Designing a nanobody against ribosomal protein bL21

A protein surface that mixes oily side chains with charges and exposed backbone poses a chemical problem: a binder must cover the nonpolar atoms without stranding polar groups away from water. Our target, the bacterial large ribosomal subunit protein bL21, offers such a surface, built mostly from strands. All structures and binding effects described here are computed, and none is measured.

Target sequence: MYAVIRSGGKQYRVSEGDVLRVEKLPAEVGETVQFDDVLMVGSGSEVKIGTPHVEGGSVKAEVLEQDRHRKVEVTKFKRRQGYRRHHGHRQPYTQVKITGISAG

Starting nanobody: EVQLVESGGGLVQAGGSLRLFCAASGFIAGLIGEAWLRQAPGKRREWVALIFSDGETFYADSVKDRFTISRDNAKNTVSLQMNSLKPEDTAIYFCARISKTRGMLWGQGTQVTVSS

Backbone model:
């Protein structure tokens, strides 16, 4: 079973057991989250495509990792480690494992 | 803004063939997949065929072995070859594309009429 979900303004093709990074979610590591914004769900020759959403479609996932927030640190420590980290900007992410897909 | 435009629709006798085309007005980064759907008068829009960006294809049972979805990456088009057409295939056919950054995009549709 596979789906396309929308999360954080982006779309992802997922199957059960997939591990992927999505835009950061407000959840703790180990928490189960549910994606209700489902654009498509399919299993072989049976596919539901939303106009724009698949009614009752949902995807469950377990949070495996959160991108760490930069914390306030003592200046001496930060100065020794930080001057080489300003080579670009990063998008926050949450890593999840897909645990279930429901067509509704 | 990217728009999808369908073409190739028309009137055909039962048993005949048509090929529909769907072109995008611009590049769609992060393409996940493309689909054809159809809507007959008085009915809900139903899925017909799907092709993912990795080339994997899926078909509704009602069109399996008669219709073929394919993508031409050089022309940025997707097409639907429809063979052995039946009157029940009469509908407005819509193409759709799903991208990572733009979500689902729809065309305006093209009419296919199959006469008995």
């Amino acid at each position: 079973m596979y789906a396309v979900i929308r999360s954080g303004g982006k779309q992802y093709r997922v199957s059960e057991g997939d591990v992927l990074r999505v835009e950061k979610l407000p959840a703790e590591v180990g928490e189960t989250v549910q994606f209700d914004d489902v654009l498509m769900v399919g299993s072989g020759s049976e596919v539901k495509i939303g106009t724009p959403h698949v009614e009752g479609g949902s995807v469950k996932a377990e949070v495996l990792e959160q991108d760490r927030h930069r914390k306030v640190e003592v200046t001496k420590f930060k100065r020794r480690q930080g001057y080489r980290r300003h080579h670009g900007h990063r998008q926050p992410y949450t890593q999840v494992k897909i645990t279930g897909i429901s067509a509704g | 803004e990217v728009q999808l435009v369908e073409s190739g629709g028309g009137l055909v006798q039962a048993g005949g063939s048509l090929r529909l085309f769907c072109a995008a007005s611009g590049f769609i980064a992060g393409l996940i997949g493309e689909a054809w759907l159809r809507q007959a008068p008085g009915k809900r829009r139903e899925w017909v065929a799907l092709i993912f960006s990795d080339g994997e294809t899926f078909y509704a049972d009602s069109v399996k072995d008669r219709f073929t979805i394919s993508r031409d990456n050089a022309k940025n088009t997707v097409s639907l070859q429809m063979n052995s057409l039946k009157p029940e295939d009469t509908a407005i056919y819509f193409c759709a594309r799903i991208s990572k950054t733009r979500g689902m995009l729809w065309g305006q549709g093209t009419q296919v009429t199959v006469s008995s």

Residues are numbered sequentially along each chain, without an antibody numbering scheme. At the start, the binder's CDR1 loop touches target Val4, Gln11 and Tyr12, while CDR2 meets target Tyr2, Arg13 and Met40. CDR3 hydrogen-bonds to target Gln11, and framework side chains gather around target Ile49. Each trial alters the best binder so far, called the parent, and is judged against it.

Trial 1. The replacement p.Phe52Trp leaves the modelled interaction about the same. The binder's Phe52, in CDR2, lies against target Tyr2, Arg13 and Met40, and the larger indole also reaches target Val4. However, binder Ile32 loses Val4 and binder Met104 loses target Leu39, so gains and losses may cancel. The parent keeps phenylalanine.

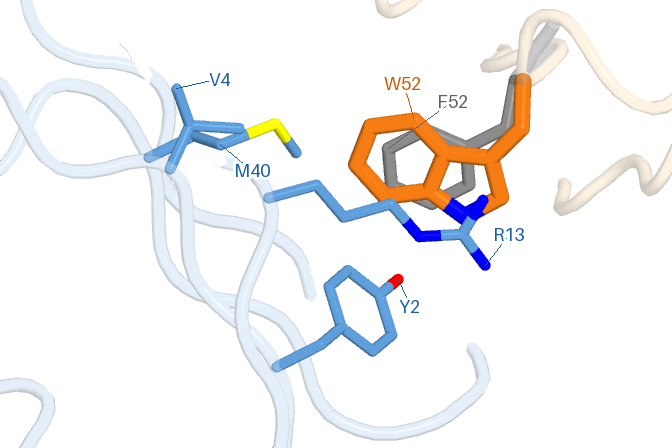
The p.Phe52Trp site, with the old side chain in gray, the new one in orange, and target Tyr2, Val4, Arg13 and Met40 in blue. The close-ups each come from a single predicted structure, whose polar contacts are dashed; the discussion ignores those that don't recur across predictions.

Trial 2. With p.Leu50Val in CDR2, the modelled interaction gets weaker. Both side chains touch target Met40. Elsewhere, binder Trp47 gains a hydrogen bond to the backbone of target Val47, while binder Met104 loses target Leu39. These contacts do not clearly explain the result, though the shorter, beta-branched valine may fill the space less well. Leucine stays.

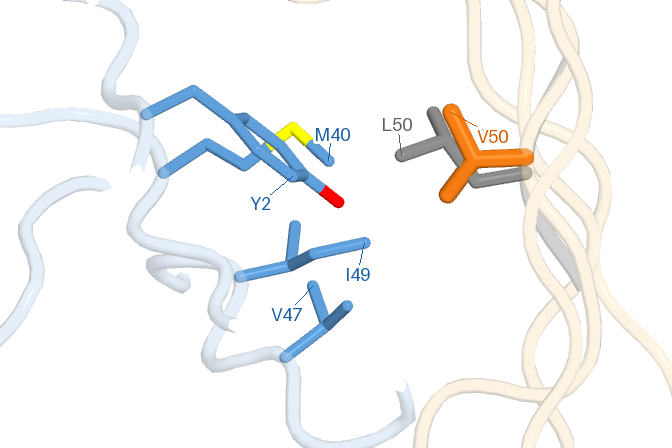
Replacement p.Leu50Val beside target Tyr2, Met40, Val47 and Ile49.

Trial 3. The predicted effect of p.Gly33Phe in CDR1 is positive. Glycine makes no lasting contact, whereas the new ring rests on target Val4 and Met40. Binder Ile98 gains target Gln11 and Leu39, binder Trp47 trades target Glu46 and Ile49 for a hydrogen bond to the Val47 backbone, and binder Leu50 eases off Met40. Covering two nonpolar side chains with a ring probably supplies the benefit. This design becomes the parent.

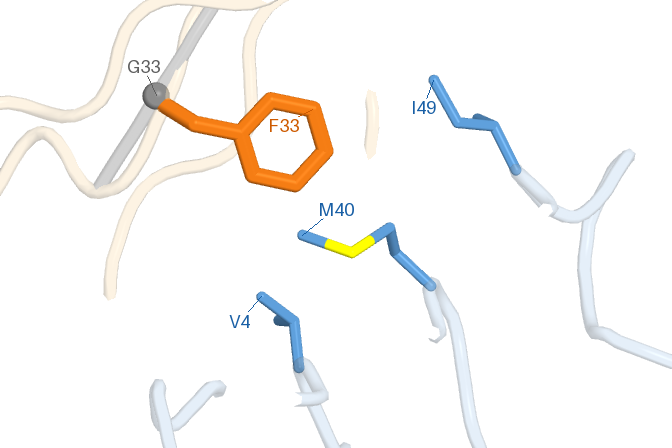
Replacement p.Gly33Phe with target Val4, Met40 and Ile49.

Trial 4. The combination p.Phe33Ala + p.Phe58Val + p.Thr101His is inferior by the score. The binder's Ala33 only grazes target Met40, and its Val58 loses the close contact that phenylalanine has with target Tyr2 and Gly44. Binder His101 reaches target Lys10, but the salt bridge from binder Asp54 to target Arg13 disappears. Removing two rings plausibly costs more than the new contacts return, and the parent stands.

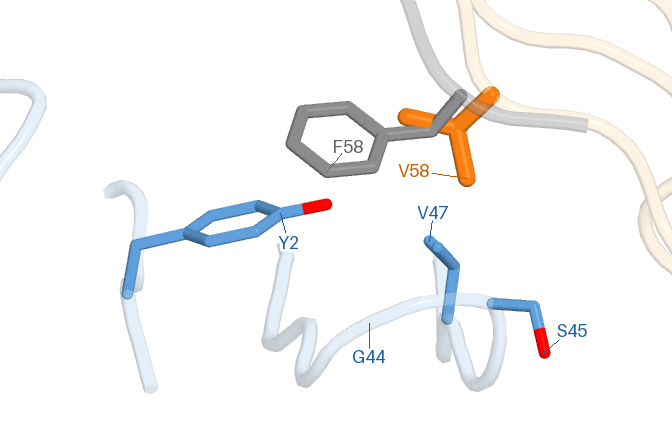
Replacement p.Phe58Val near target Tyr2, Gly44, Ser45 and Val47.

Trial 5. For p.Tyr59Phe, the predicted effect is neutral. Either ring at this CDR2 position merely brushes target Ser45, so the hydroxyl appears to contribute little. Binder Trp47 loses its hydrogen bond and binder Ile98 loses target Val4, without evident cost. The replacement is not kept.

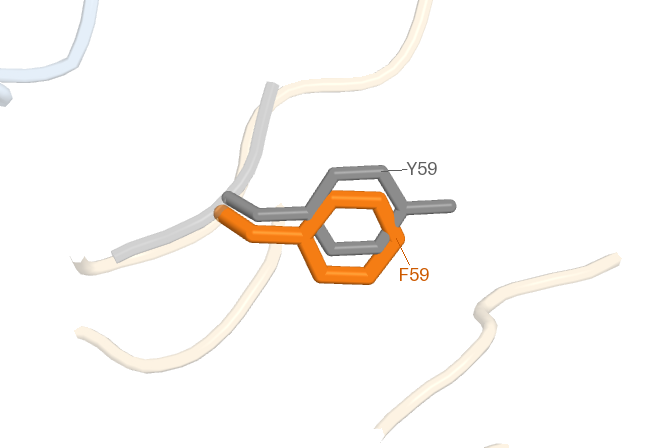
Replacement p.Tyr59Phe, with no target residue near enough to draw.

Trial 6. Together, p.Phe52Leu + p.Glu56Gln + p.Thr101Gly are expected to reduce affinity greatly. The complex cannot be modelled reliably, so only the old contacts can guide us. The binder gives up the ring that lies on target Tyr2, Arg13 and Met40, along with a negative charge paired with Arg13, and glycine may loosen CDR3. Any of these could matter, and none is carried forward.

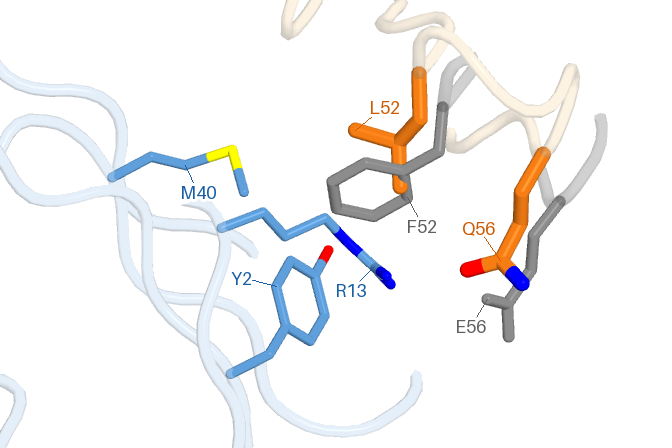
Replacements p.Phe52Leu + p.Glu56Gln with target Tyr2, Arg13 and Met40.

Trial 7. With p.Ala35Gly + p.Phe58Glu + p.Thr101Asn, the modelled interaction gets much weaker. Binder Gly35 loses a marginal contact with target Ile49, and binder Glu58 only skims target Tyr2 and Gly44. Binder Asn101 hydrogen-bonds to target Lys10, but binder Asp54 loses its salt bridge. A carboxylate is costly to remove from water and may be a poor substitute for a packed ring. The parent is retained.

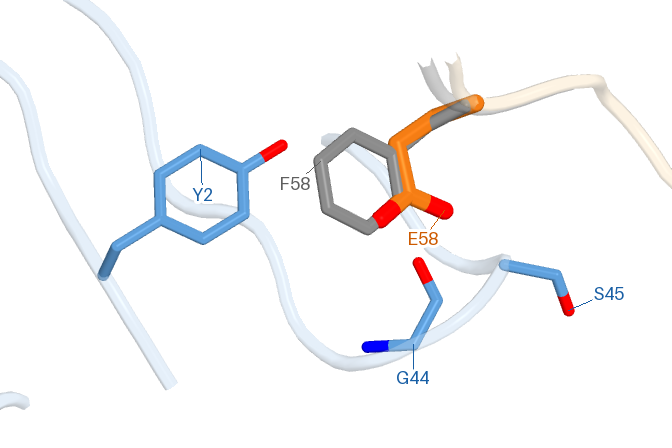
Replacement p.Phe58Glu near target Tyr2, Gly44 and Ser45.

Trial 8. The set p.Phe52Gln + p.Arg102Asn + p.Gly103His is far inferior by the score and is dropped. No trustworthy binding arrangement emerges. In the parent, Phe52 covers target Tyr2, Arg13 and Met40, while the backbones of binder Arg102 and Gly103 hydrogen-bond to target Gln11. Swapping the ring for a polar amide and giving the glycine a side chain could disturb both regions at once.

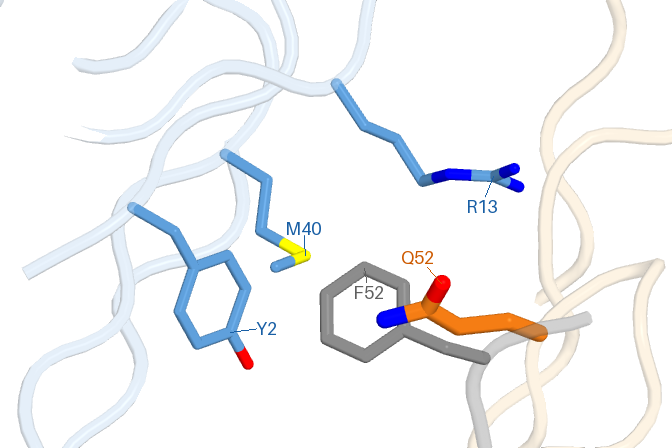
Replacement p.Phe52Gln with target Tyr2, Arg13 and Met40.

Trial 9. For p.Phe33Leu + p.Phe52Leu + p.Phe58Val, the predicted effect is strongly negative. Binder Leu33 keeps only target Met40, binder Leu52 keeps only target Arg13, and binder Val58 shifts to target Ser45. Both salt bridges to Arg13 vanish. All three new residues are still hydrophobic, which suggests that size and shape matter as well as oiliness. The parent keeps its rings.

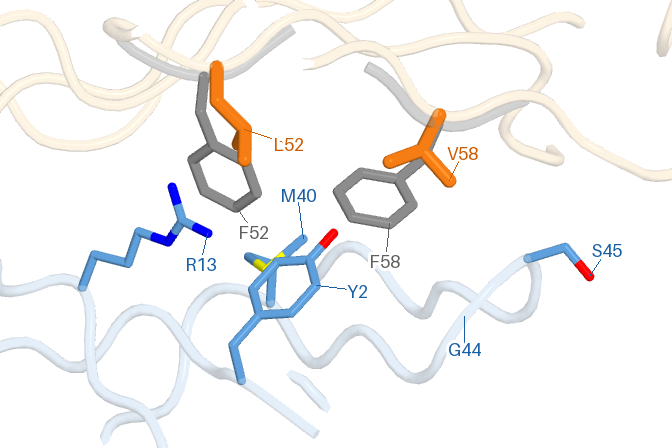
Replacements p.Phe52Leu + p.Phe58Val among target Tyr2, Arg13, Met40, Gly44 and Ser45.

Trial 10. The single replacement p.Ile32Met in CDR1 is expected to reduce affinity sharply. Isoleucine touches target Val4 and Gln11, and methionine keeps both while adding Tyr12 and Arg13. The contacts therefore do not explain the loss. Perhaps the branched isoleucine holds the loop better than a flexible chain does, and it remains in the parent.

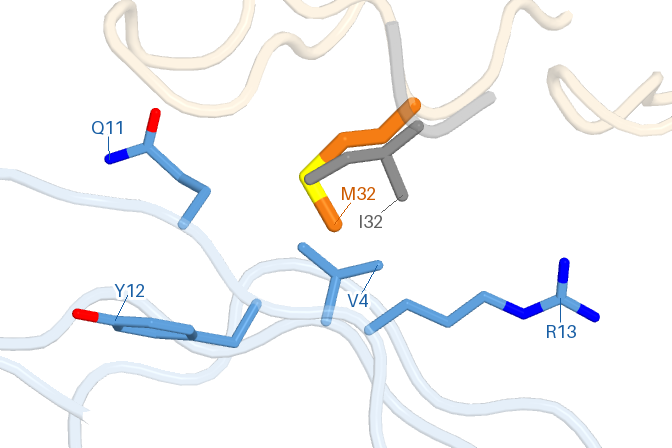
Replacement p.Ile32Met beside target Val4, Gln11, Tyr12 and Arg13.

Trial 11. After p.Leu50Trp + p.Asp54Tyr + p.Lys100Ser, the modelled interaction is much weaker. The binder's placement is too uncertain to read new contacts. Its Trp50 may be too bulky for the space near target Tyr2 and Met40, and its Tyr54 cannot form a salt bridge with target Arg13. Serine could in principle preserve the backbone bond from binder Lys100 to target Gln11. All three are discarded.

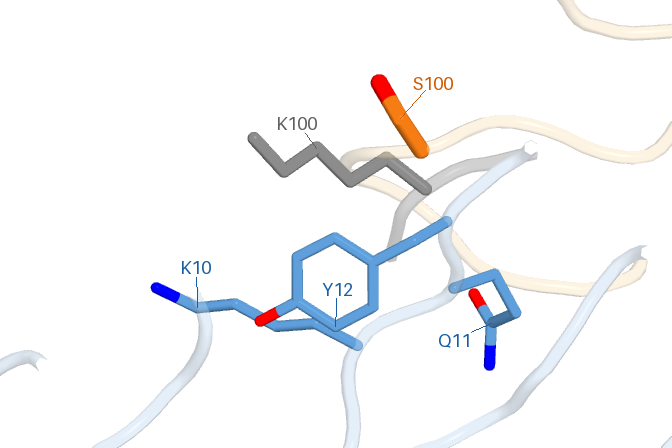
Replacement p.Lys100Ser with target Lys10, Gln11 and Tyr12.

Trial 12. The predicted effect of p.Glu56Asp + p.Tyr59Phe + p.Gly103Tyr is negative. Binder Asp56 still pairs with target Arg13, and p.Tyr59Phe is neutral alone. Binder Tyr103 gains contact with target Arg6, Leu39 and Pro52, but lacks the glycine's backbone hydrogen bond to target Gln11. That exchange is a plausible cause, although the shorter acid could also contribute. The parent is unchanged.

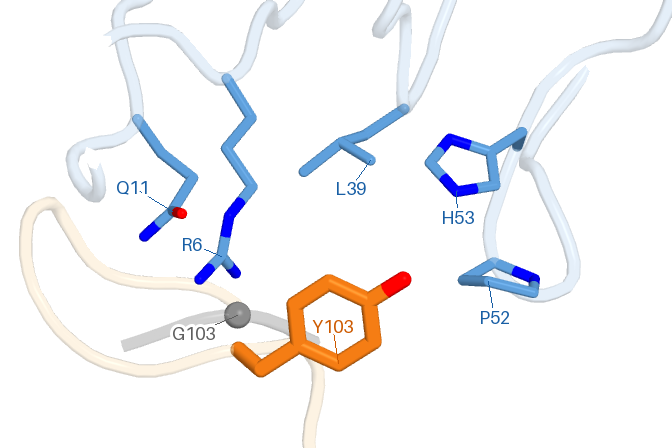
Replacement p.Gly103Tyr among target Arg6, Gln11, Leu39 and Pro52.

Trial 13. Combining p.Ile32Val + p.Asp54Leu + p.Met104Tyr gives a design that is inferior by the score. Where binder Met104 touches target Ile49, tyrosine also reaches target Leu39, Gly50 and Pro52 and hydrogen-bonds to the Leu39 backbone. Against this, binder Val32 loses target Gln11, and binder Leu54 forfeits the salt bridge to target Arg13. The losses seem to outweigh any gain, and the set is not adopted.

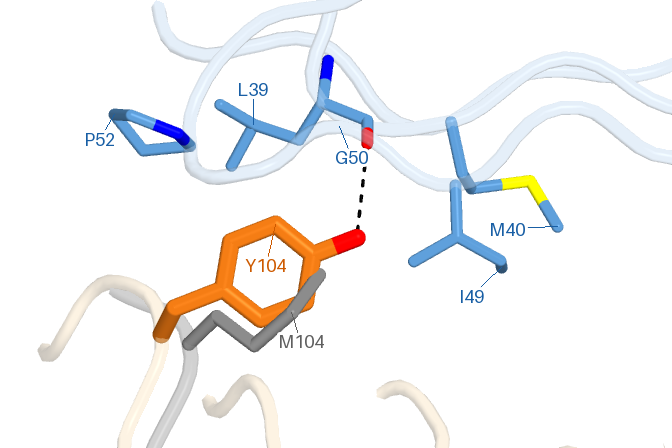
Replacement p.Met104Tyr near target Leu39, Ile49, Gly50 and Pro52.

Trial 14. With p.Arg102Ser in CDR3, expected affinity is essentially unchanged. Both residues hydrogen-bond to target Gln11 through their own backbone, which probably explains why a long, charged side chain can give way to a small, neutral one. The parent keeps arginine.

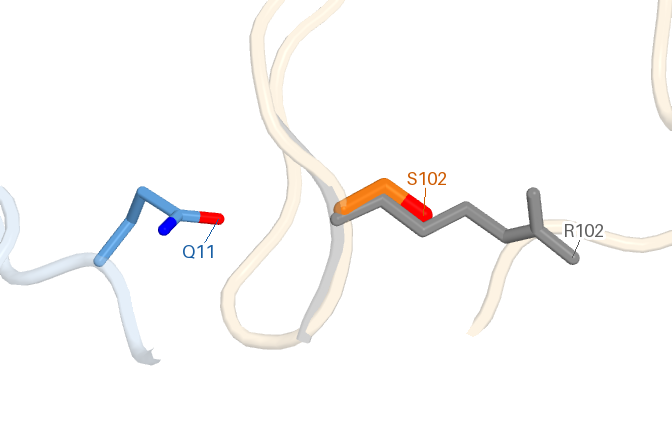
Replacement p.Arg102Ser beside target Gln11.

Trial 15. The combination p.Phe52Trp + p.Phe58Ile + p.Lys100Tyr is expected to enhance affinity. Binder Trp52 adds target Val4, and binder Ile58 holds target Tyr2 while exchanging Gly44 for Ser45. Binder Tyr100 preserves the backbone bond to target Gln11 and lays its ring against target Lys10 and Tyr12. Side chains alternate along a strand, so these two offer a shared surface. Binder Trp47 also regains target Ile49. The trial cannot assign credit to one replacement, and all three enter the new parent.

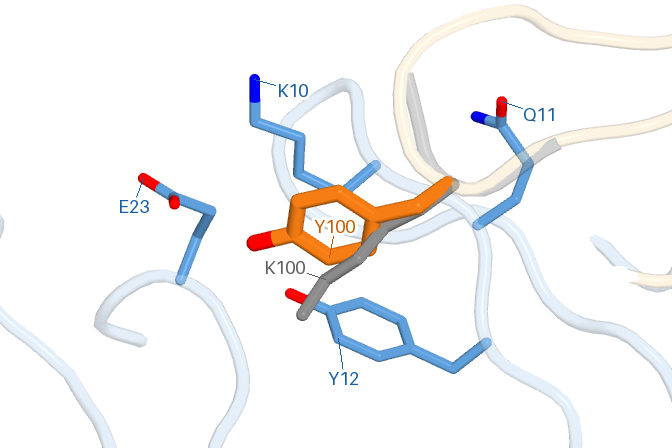
Replacement p.Lys100Tyr with target Lys10, Gln11, Tyr12 and Glu23.

Trial 16. The replacement p.Leu50Tyr makes the modelled interaction much weaker. Leucine sits lightly against target Met40 and Ile49, whereas tyrosine contacts target Tyr2 and Val47 and hydrogen-bonds to Tyr2. Meanwhile, binder Ile32 and Phe33 both lose target Val4, and binder Trp47 loses Ile49. The larger residue may act as a wedge, gaining contacts at its neighbours' expense. Leucine is retained.

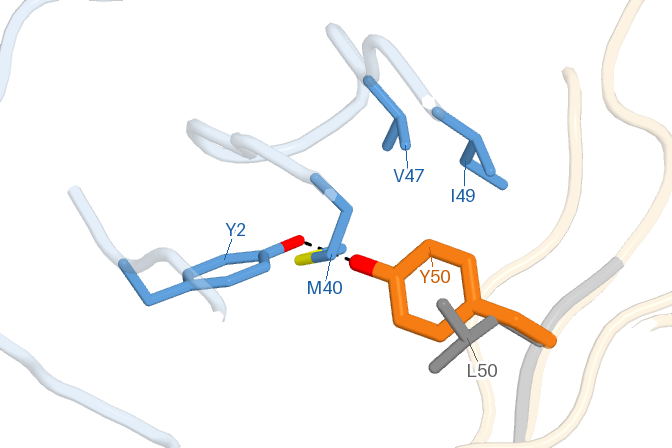
Replacement p.Leu50Tyr among target Tyr2, Met40, Val47 and Ile49.

Trial 17. By the score, p.Tyr59Gln is level with the parent. Glutamine, like tyrosine, has only a glancing contact with target Ser45. Together with trial 5, this suggests that the interface needs neither the hydroxyl nor the ring here. The parent stays as it is.

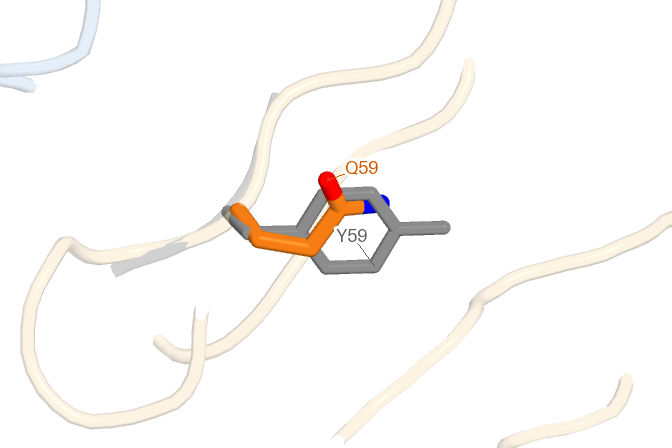
Replacement p.Tyr59Gln, with no target residue close enough to appear.

Trial 18. For p.Tyr100Leu in CDR3, the predicted effect is negative. Leucine keeps the backbone bond to target Gln11 and the contact with target Lys10, but loses target Tyr12, and binder Ile32 slips off target Val4. This single replacement supports the idea that tyrosine contributes by spanning both Lys10 and Tyr12. Tyrosine stays.

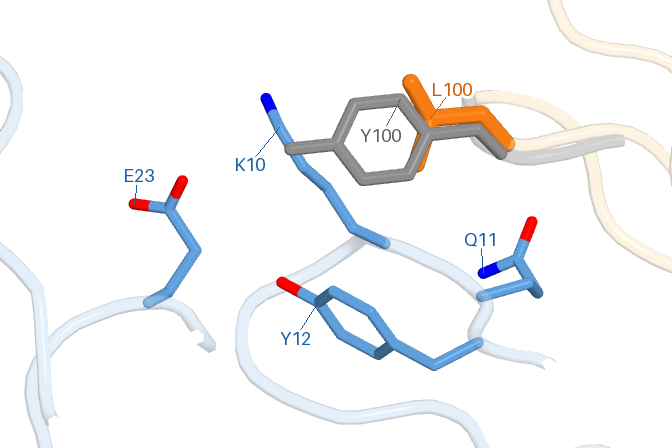
Replacement p.Tyr100Leu beside target Lys10, Gln11, Tyr12 and Glu23.

Trial 19. The set p.Ile32Tyr + p.Ser99Pro + p.Tyr100Phe is far inferior by the score. Binder Tyr32 spreads onto target Tyr12 and Arg13, and both it and the backbone of binder Pro99 gain hydrogen bonds to target Gln11. Yet binder Phe100 loses the packing and backbone bond of the tyrosine, binder Phe33 and Trp52 leave target Val4, and binder Asp54 loses its salt bridge. Bulk at position 32 may displace its neighbours, though the proline or the missing hydroxyl could also be responsible. The parent is kept.

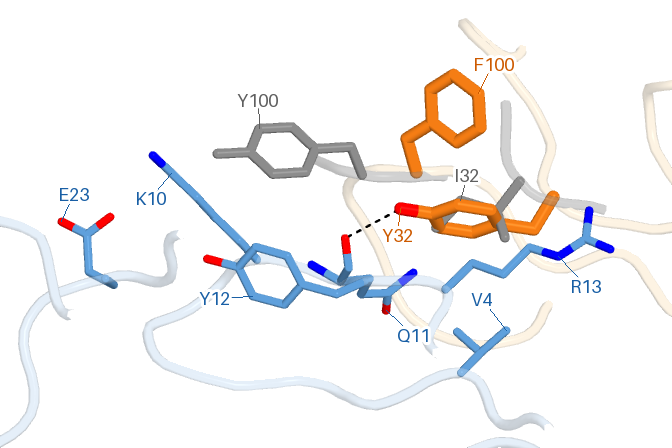
Replacements p.Ile32Tyr + p.Tyr100Phe with target Val4, Lys10, Gln11, Tyr12 and Arg13.

The best design overall comes from trial 15 and carries p.Gly33Phe + p.Phe52Trp + p.Phe58Ile + p.Lys100Tyr. It is far superior to the starting nanobody by the score, and its interface is predicted with confidence.

Final nanobody: EVQLVESGGGLVQAGGSLRLFCAASGFIAGLIFEAWLRQAPGKRREWVALIWSDGETIYADSVKDRFTISRDNAKNTVSLQMNSLKPEDTAIYFCARISYTRGMLWGQGTQVTVSS

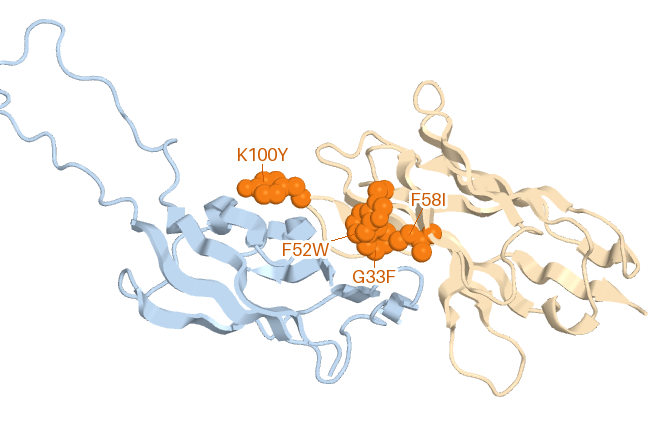
The whole final complex, with the target in pale blue, the binder in pale orange, and side chains that differ from the start as orange spheres.

What does this target want from a binder? The predictions favor aromatic cover over target Val4 and Met40, supplied by phenylalanine at binder position 33 and supported by tryptophan or phenylalanine at 52. They favor tyrosine at binder position 100, lying across target Lys10 and Tyr12, and a sizeable nonpolar residue such as isoleucine or phenylalanine at 58, against target Tyr2. The binder's Leu37, Trp47, Ile98 and Met104 complete the nonpolar face, although none is tested alone.

Around this core, the favored designs keep binder Asp54 and Glu56 paired with target Arg13, and the CDR3 backbone bonded to target Gln11, with glycine at 103. The evidence for these features, and for position 58, comes from combined replacements and is less certain. Binder positions 59 and 102 tolerate the changes tried.

The predictions argue against shrinking several interface rings at once, removing the acids, or departing from the binder's Ile32 and Leu50. At those two positions, medium-sized branched side chains fare best, and a longer or bulkier one can add contacts while the modelled interaction gets weaker.